The target was the FCP1 homology domain-containing protein from Comamonadaceae.

Target sequence: MDTHQQPVWQAYPVQVLFIDFDGVLHPEFCHESQHFMHRDSFEAILRAFPKMDVVISSTWRLKRQLPELKALFSEDVAERVIGLTPLYAELENIPDRLVGYEREAECLAWLQRHDRASQSWLALDDRSWNFRPFNRNVFLLDGHVGLDANAAGGLLARLSQSC

Starting minibinder sequence: ELAELLRLLFSRLFSLLGIDDDEDYDLKDYPASEIRAWFRQWMDQAEKRGVPEAERKALQKMFEVLMAEKEKEEAAQ

In silico complex, binder last:
Amino acid sequence: MDTHQQPVWQAYPVQVLFIDFDGVLHPEFCHESQHFMHRDSFEAILRAFPKMDVVISSTWRLKRQLPELKALFSEDVAERVIGLTPLYAELENIPDRLVGYEREAECLAWLQRHDRASQSWLALDDRSWNFRPFNRNVFLLDGHVGLDANAAGGLLARLSQSC
Amino acid sequence: ELAELLRLLFSRLFSLLGIDDDEDYDLKDYPASEIRAWFRQWMDQAEKRGVPEAERKALQKMFEVLMAEKEKEEAAQ
């Protein structure tokens, strides 16, 4: 017996990209002069996938409002930065399986609140313990370098697979 | 099989950290580079959380053995 089997790659392409800053757009614990050193590479990738929205998950959102964070990007990219994840400490009814996985819970809460829970999403993050082990929705970066040329190539490949 | 051995190794690592993984992942679909990234970060956490050096060295040694085979399989594709 064989039913119609939808290949996984025919699922929706990534529609929401959650981004961290520290360890992603620049190395974690870098000198201030290196902040956002990978921004141009990130923006080039984002421009290659024009239907993908960006939501900020960075702790930078603790001290800054969305307009300030958008201003860190080129104007066209800033228009695609559509929100901030909620704070873990303010979440209600966290599923037991997500307790302690703060960034994952924040990303899922954002998706739920915006009726996008069924959409394909990806998080760029350098800290694996913020997500359940081997969560397929995180593109794990080396926080010592961030989105360098090798990581950018890997991200392009991941996004091109549409899964 | 190789993916199962890697999963058991990660299960041991998470056990030493007091983490109950839910085993809903399949490592055969992960490239070696991603598996190495996850292992490195959780081994860093193991050190910070006080997992004994002897345990960490045993995990690292077994990990490299398994990853050498994983990387050979990837190169053959």
């Amino acid at each position: 017996m064989d039913t119609h089997q939808q290949p996984v790659w025919q699922a929706y392409p990534v529609q929401v990209l959650f981004i961290d800053f520290d360890g992603v757009l620049h190395p974690e614990f870098c000198h201030e002069s290196q902040h956002f050193m990978h921004r141009d590479s990130f923006e080039a990738i984002l421009r290659a996938f024009p239907k993908m929205d960006v939501v900020i998950s960075s702790t930078w959102r603790l001290k800054r409002q969305l307009p300030e964070l958008k201003a860190l990007f080129s104007e066209d990219v800033a228009e695609r930065v559509i929100g901030l994840t909620p704070l873990y400490a303010e979440l209600e009814n966290i599923p037991d399986r997500l307790v302690g996985y703060e960034r994952e819970a924040e990303c899922l809460a954002w998706l739920q609140r915006h009726d996008r829970a069924s959409q394909s999403w990806l998080a760029l993050d350098d800290r694996s313990w913020n997500f359940r082990p081997f969560n397929r929705n995180v593109f794990l970066l080396d926080g010592h370098v961030g989105l360098d040329a090798n990581a950018a190539g890997g991200l392009l490949a991941r996004l091109s697979q549409s899964c | 099989e190789l993916a199962e051995l890697l999963r058991l190794l990660f299960s041991r690592l998470f056990s030493l950290l007091g983490i109950d993984d839910d085993e809903d992942y399949d490592l055969k679909d992960y490239p070696a580079s991603e598996i190495r990234a996850w292992f490195r970060q959780w081994m860093d956490q193991a050190e910070k959380r006080g997992v004994p050096e002897a345990e960490r060295k045993a995990l690292q040694k077994m990990f490299e053995v398994l990853m050498a085979e994983k990387e050979k399989e990837e190169a053959a594709q």

All structures and binding outcomes described here were computed, and none was measured experimentally.

## Variant 1: Phe14His + Tyr25Trp

In the starting design, the first baseline, binder Phe14 in helix 1 rested against target Pro133, and binder loop residue Tyr25 against target Phe134. Phe14His + Tyr25Trp came out far behind in the prediction. No reliable bound arrangement was obtained. A more polar ring at 14 or a bulkier one at 25 may have disturbed this nonpolar contact, but the effects could not be separated.

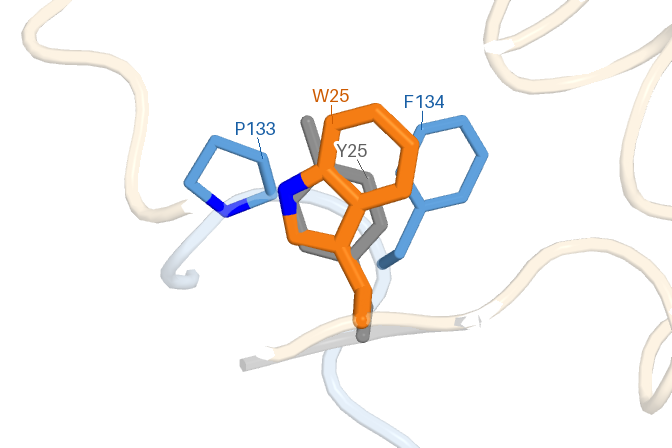
Tyr25Trp beside target Pro133 and Phe134, with the old side chain in gray, the new one in orange and target residues in blue. Each close-up shows one of several predicted models, with close polar atoms joined by dashes; the discussion ignores those that don't recur across predictions.

## Variant 2: Leu27Lys

Leu27Lys replaced a binder loop leucine that also lay against target Phe134. The edit was predicted to be strongly deleterious, and the binder could no longer be placed with confidence. Leucine probably helped enclose the target's aromatic ring, whereas lysine would bring a charge that is costly to withdraw from water.

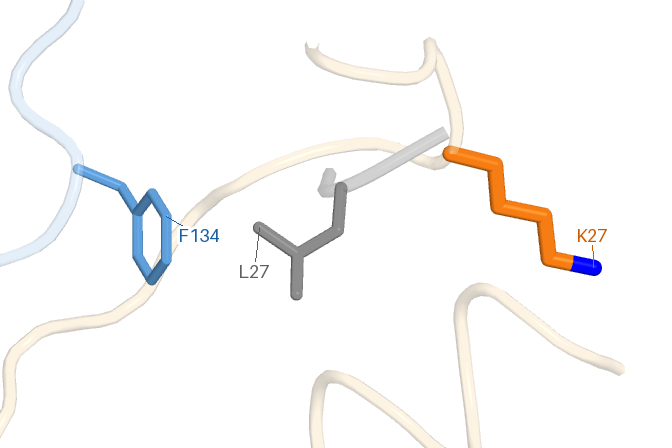
Leu27Lys near target Phe134, with the variant superimposed on the baseline pose.

## Variant 3: Ile35Asn

Binder Ile35, in helix 2, only grazed target Phe134. With Ile35Asn, the design fell far behind the baseline in the prediction and had no dependable binding mode. So marginal a contact hardly explained the loss. Isoleucine may instead have supported the binder's own fold, a role ill suited to asparagine, which is polar and a poor helix former.

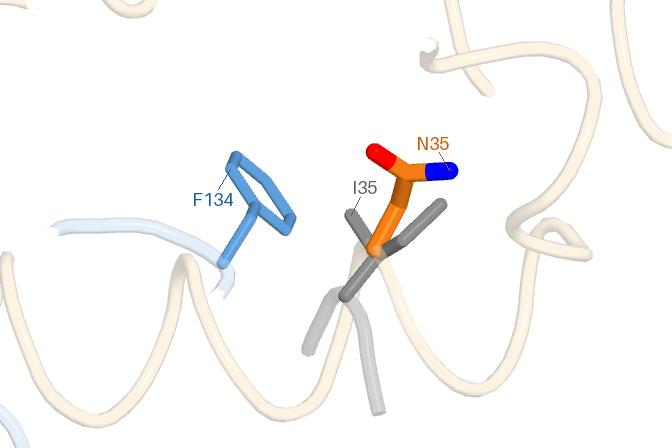
Ile35Asn shown with target Phe134.

## Variant 4: Asp21Asn + Trp38Tyr

Binder loop residue Asp21 brushed target Pro133, while Trp38 in helix 2 spread across target Ser128, Pro133, Phe134, Val138 and Leu140. Asp21Asn + Trp38Tyr was predicted to be beneficial, and both edits entered the baseline.

Asn21 remained peripheral, and Tyr38 kept the tryptophan's partners except Val138. Nearby, binder Gln41 shifted its packing from target Ser128 to Trp129. The smaller aromatic ring may have fitted more comfortably, or removing a charge from the acidic loop may have helped; neither edit was tested alone.

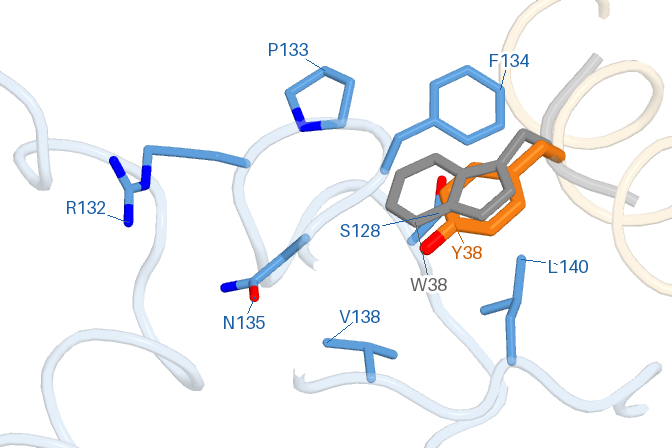
Trp38Tyr among target residues including Ser128, Pro133, Phe134, Val138 and Leu140.

## Variant 5: Phe14Tyr

Phe14Tyr added a hydroxyl to a binder ring that now contacted both Pro133 and Phe134 of the target. The variant came out behind in the prediction. Tyr14 retained both partners, and binder Trp42 gained packing against target Ser128, so the contacts did not account for the result. Possibly the hydroxyl was partly buried without a hydrogen-bond partner.

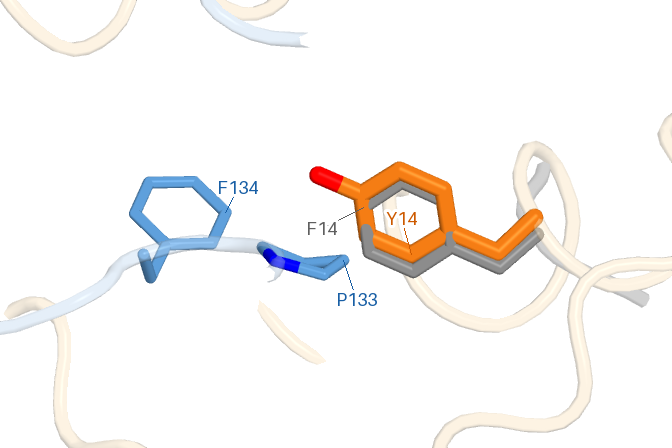
Phe14Tyr next to target Pro133 and Phe134.

## Variant 6: Tyr38Thr + Gln45Met

Tyr38Thr + Gln45Met altered the binder's second helix, where Tyr38 met target Ser128, Pro133, Phe134 and Leu140, and Gln45 leaned on target Trp129. The prediction placed this pair far behind the baseline, with no trustworthy complex. Threonine was probably too short to cover the surface that tyrosine had spanned, although a contribution from the methionine could not be excluded.

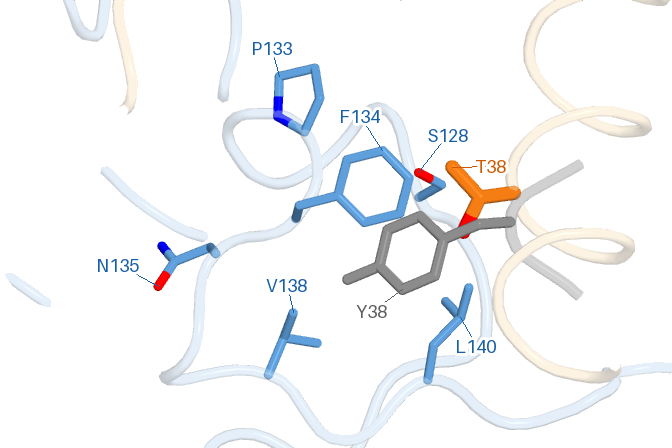
Tyr38Thr with surrounding target residues, including Ser128, Pro133, Phe134 and Leu140.

## Variant 7: Glu34Asp + Gln41Ser

In binder helix 2, Glu34 made glancing contact with target Val138 and Arg158. Gln41 hydrogen-bonded to the backbone of target Asp126 and Ser128 and lay against Trp129. Shortening both, as Glu34Asp + Gln41Ser, was predicted to be deleterious.

Asp34 had no persistent partner, and Ser41 formed only a hydrogen bond to target Ser128. Added packing of binder Arg40 on target Asp142, and binder Trp42 on target Ser128, did not compensate. Glutamine's reach to the target backbone was plausibly the greater loss, though it was not isolated.

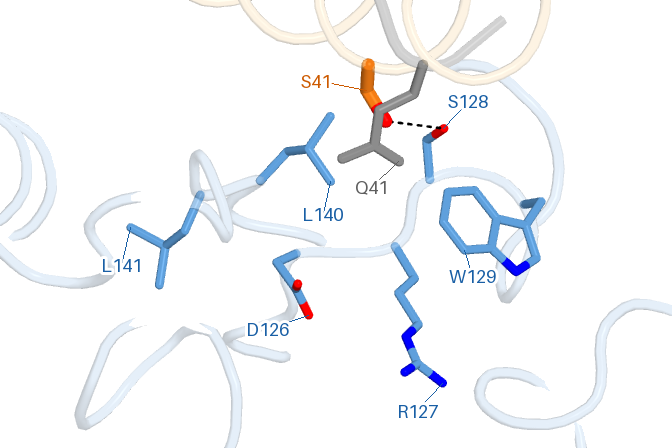
Gln41Ser facing target Asp126, Arg127, Ser128, Trp129, Leu140 and Leu141.

## Variant 8: Tyr25Ser + Leu27Val

Tyr25Ser + Leu27Val reduced the size of two binder loop side chains that touched target Phe134. A large deleterious effect was predicted, and the binder's position became uncertain. Together, the smaller residues probably left too little nonpolar surface to wrap the target's ring.

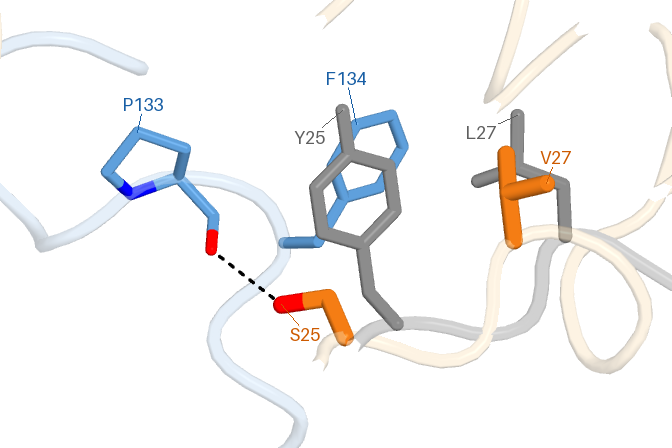
Tyr25Ser + Leu27Val near target Pro133 and Phe134.

## Variant 9: Tyr38Lys

Tyr38Lys changed only the binder residue lying across target Ser128, Pro133, Phe134 and Leu140. It came out far behind in the prediction, and no convincing pose emerged. Since both tryptophan and tyrosine had been accommodated here, this largely nonpolar patch appeared to favor a broad aromatic face over a flexible, charged chain.

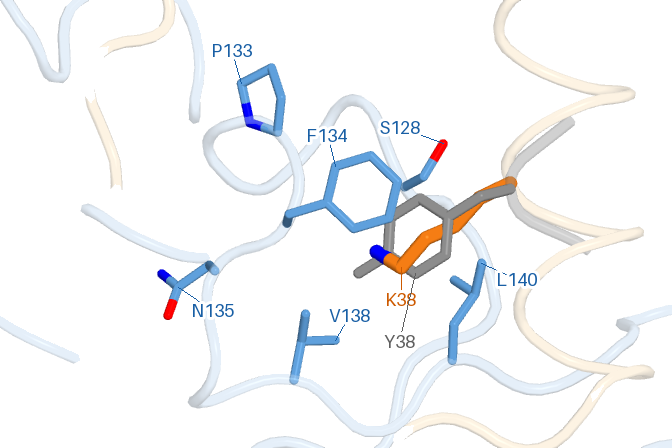
Tyr38Lys amid target residues including Ser128, Pro133, Phe134 and Leu140.

## Variant 10: Phe14Val + Trp42Asn

Binder Phe14 contacted target Pro133 and Phe134, while Trp42 in helix 2 hydrogen-bonded to target Ser128 and pressed against Trp129 and Pro133. Phe14Val + Trp42Asn was predicted to be highly deleterious. The complex was too uncertain for new contacts to be assigned. Removing both rings likely uncovered target Pro133 and may also have loosened the binder's own packing.

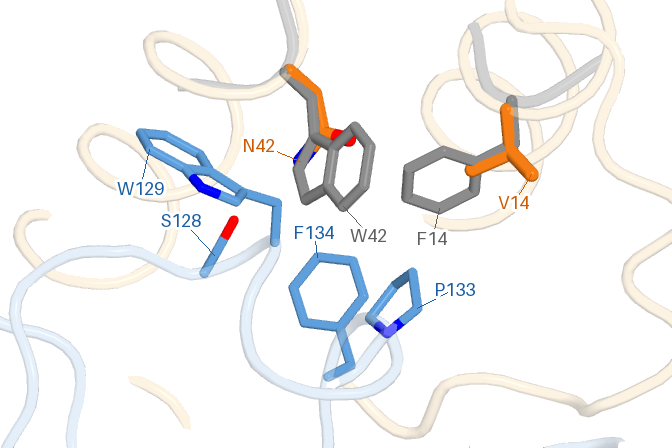
Phe14Val + Trp42Asn, superimposed on the baseline pose, with target Ser128, Trp129, Pro133 and Phe134.

## Variant 11: Leu27Phe + Tyr30Met

Leu27Phe + Tyr30Met changed two binder loop residues bordering target Phe134. Tyr30 also hydrogen-bonded to that residue's backbone and touched target Arg136. In the prediction, the variant trailed the baseline by a wide margin and lacked a well-defined pose. Methionine could not reproduce the tyrosine hydroxyl's hydrogen bond, and phenylalanine may have crowded the loop; either could have contributed.

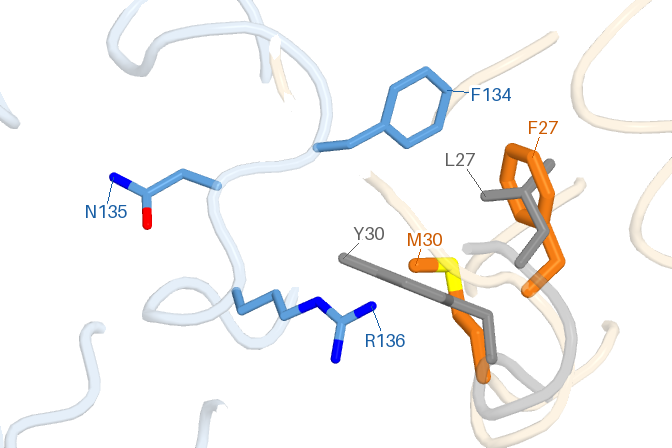
Leu27Phe + Tyr30Met beside target Phe134, Asn135 and Arg136.

## Variant 12: Tyr25Arg + Ala37Pro

Binder Tyr25 sat against target Phe134, and Ala37 in helix 2 only just reached target Leu140. Tyr25Arg + Ala37Pro came out far behind in the prediction, with no reliable placement on the target. Both edits were plausible causes, since arginine brought charge to a nonpolar contact and proline tends to break a helix.

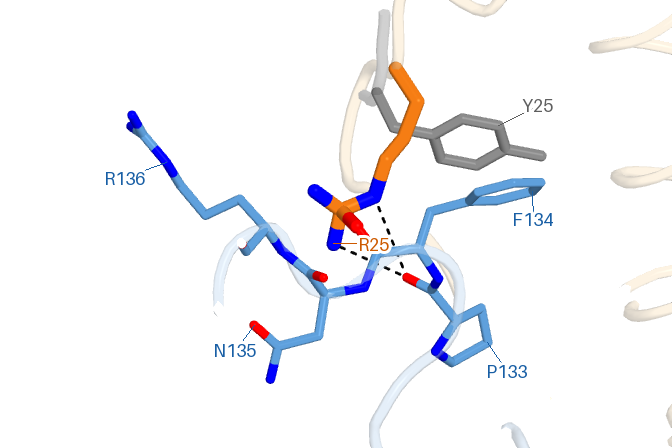
Tyr25Arg alongside target Pro133, Phe134, Asn135 and Arg136.

## Variant 13: Ala37Leu

Ala37Leu enlarged the same binder alanine at the edge of target Leu140. This edit was predicted to be strongly beneficial and was carried into the baseline. Leu37 packed against target Leu140, Leu141 and Asp142. It probably filled space that alanine had left empty, extending the buried surface with a residue that, unlike proline, suits a helix.

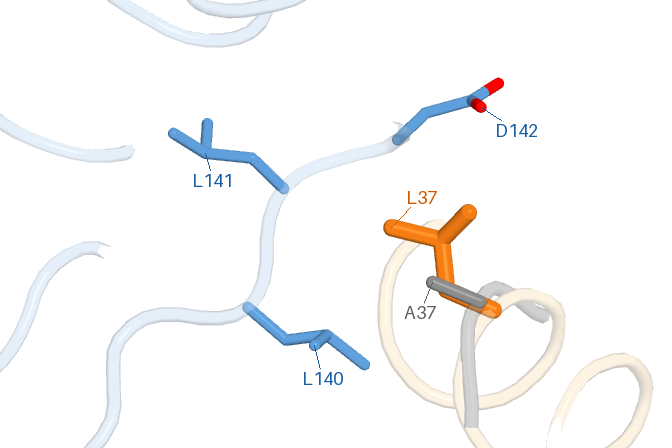
Ala37Leu opposite target Leu140, Leu141 and Asp142.

## Variant 14: Phe14Tyr

Phe14Tyr was next applied to the Leu37 baseline, in which binder Phe14 still met target Pro133 and Phe134. It again came out behind in the prediction. Tyr14 kept both contacts, but binder Asp29 lost a salt bridge with target Arg136, and binder Trp42 lost its packing on target Pro133. The same outcome in two backgrounds suggested that the hydroxyl itself was unwelcome here.

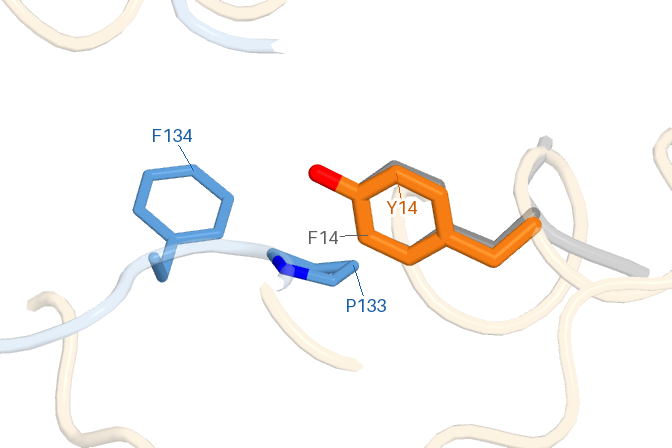
Phe14Tyr shown against target Pro133 and Phe134.

## Variant 15: Tyr25Phe + Leu27Phe

Tyr25Phe + Leu27Phe placed phenylalanine at two binder loop positions adjoining target Phe134. The predicted effect was deleterious. Both new rings still contacted Phe134, but salt bridges from binder Glu23 to target Arg132 and from binder Asp29 to target Arg136 disappeared. The missing hydroxyl or the added bulk may have shifted the loop, suggesting that hydrophobicity alone was not enough.

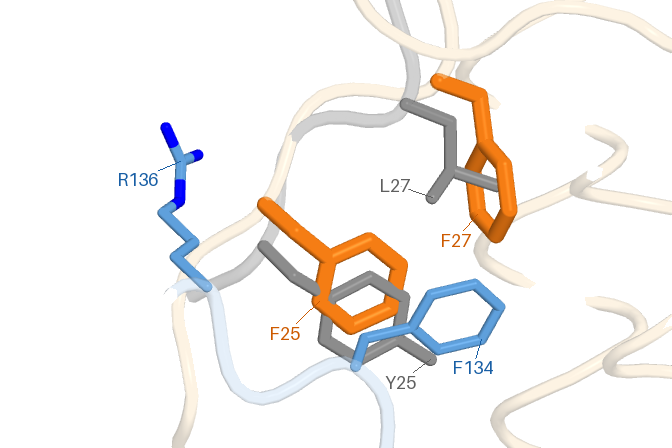
Tyr25Phe + Leu27Phe with target Phe134 and Arg136.

## Variant 16: Phe10Leu + Glu23Asp

Binder Phe10, in helix 1, lay against target Phe134, and loop residue Glu23 formed a salt bridge with target Arg132. Phe10Leu + Glu23Asp finished far behind the baseline in the prediction.

Leu10 still touched Phe134, but Asp23 made no lasting target contact, and binder Phe14 lost its contact with Phe134. Binder Trp42 gave up its hydrogen bond to target Ser128 and its packing on Trp129 while gaining contact with Phe134, and binder Arg40 gained a hydrogen bond to target His144. Aspartate was probably too short for the salt bridge, and the smaller leucine may have let neighboring rings rearrange.

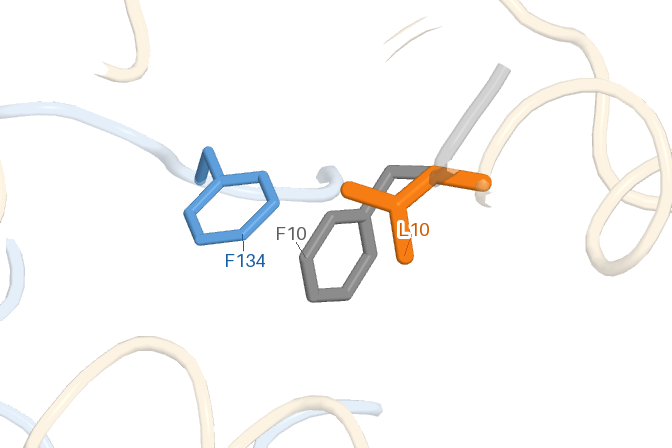
Phe10Leu next to target Phe134.

## Variant 17: Lys28Arg

Lys28Arg changed a binder loop residue that had no consistent target partner. The edit was predicted to be neutral and was not retained. Arg28 reached target His4, binder Asn21 gained a hydrogen bond to the backbone of target Pro133, and binder Trp42 gained packing on target Ser128, while binder Gln41 lost a hydrogen bond to that serine. These changes may have been minor or may have offset one another.

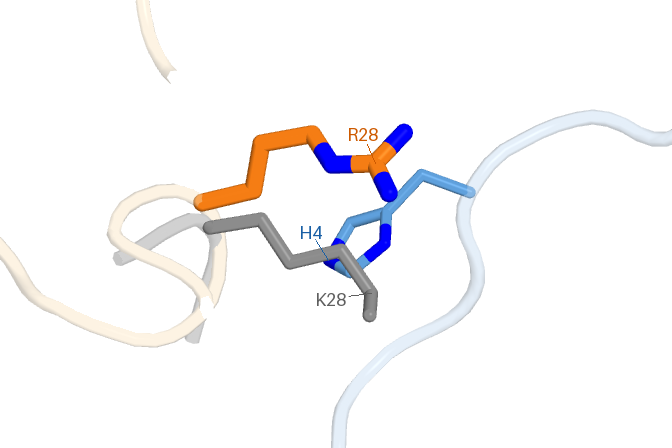
Lys28Arg near target His4.

## What the predictions favored

The best design was variant 13, which carried Asp21Asn + Ala37Leu + Trp38Tyr and came out far ahead of the start in the prediction, with a confidently modelled interface.

Final sequence: ELAELLRLLFSRLFSLLGIDNDEDYDLKDYPASEIRLYFRQWMDQAEKRGVPEAERKALQKMFEVLMAEKEKEEAAQ

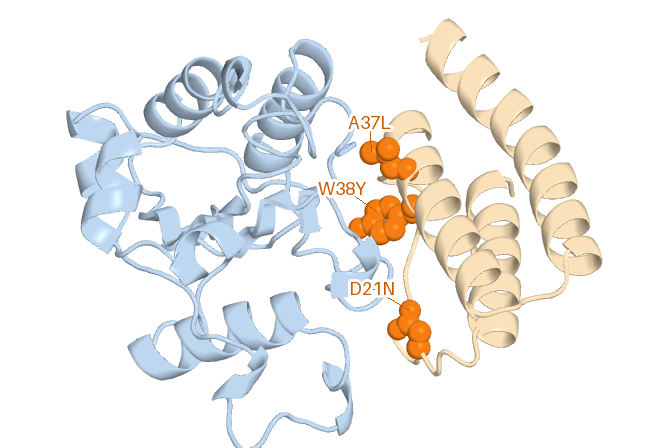
The whole final complex, with the target in pale blue, the binder in pale orange and the side chains changed by Asp21Asn + Ala37Leu + Trp38Tyr as orange spheres.

The predictions favored a closely fitted, largely nonpolar enclosure around target Pro133 and Phe134, built from binder Phe10, Phe14, Tyr25, Leu27, Tyr30 and Tyr38. Single edits supported phenylalanine over tyrosine at 14, leucine over lysine at 27 and an aromatic ring over lysine at 38. They also supported a hydrophobic residue at 35 and a leucine at 37 long enough to cover target Leu140 to Asp142. Evidence for the other ring positions came only from paired edits.

Around this core, the favored design met target Asp126, Ser128 and Trp129 with a long hydrogen-bonding glutamine at 41, tryptophan at 42 and glutamine at 45. Binder Glu23, Asp29 and Arg40 supplied charges complementary to target Arg132, Arg136 and Asp142, respectively. The predictions disfavored charge within the enclosure, as well as combinations that shrank its side chains, enlarged position 27, shortened the polar contacts or put proline into helix 2.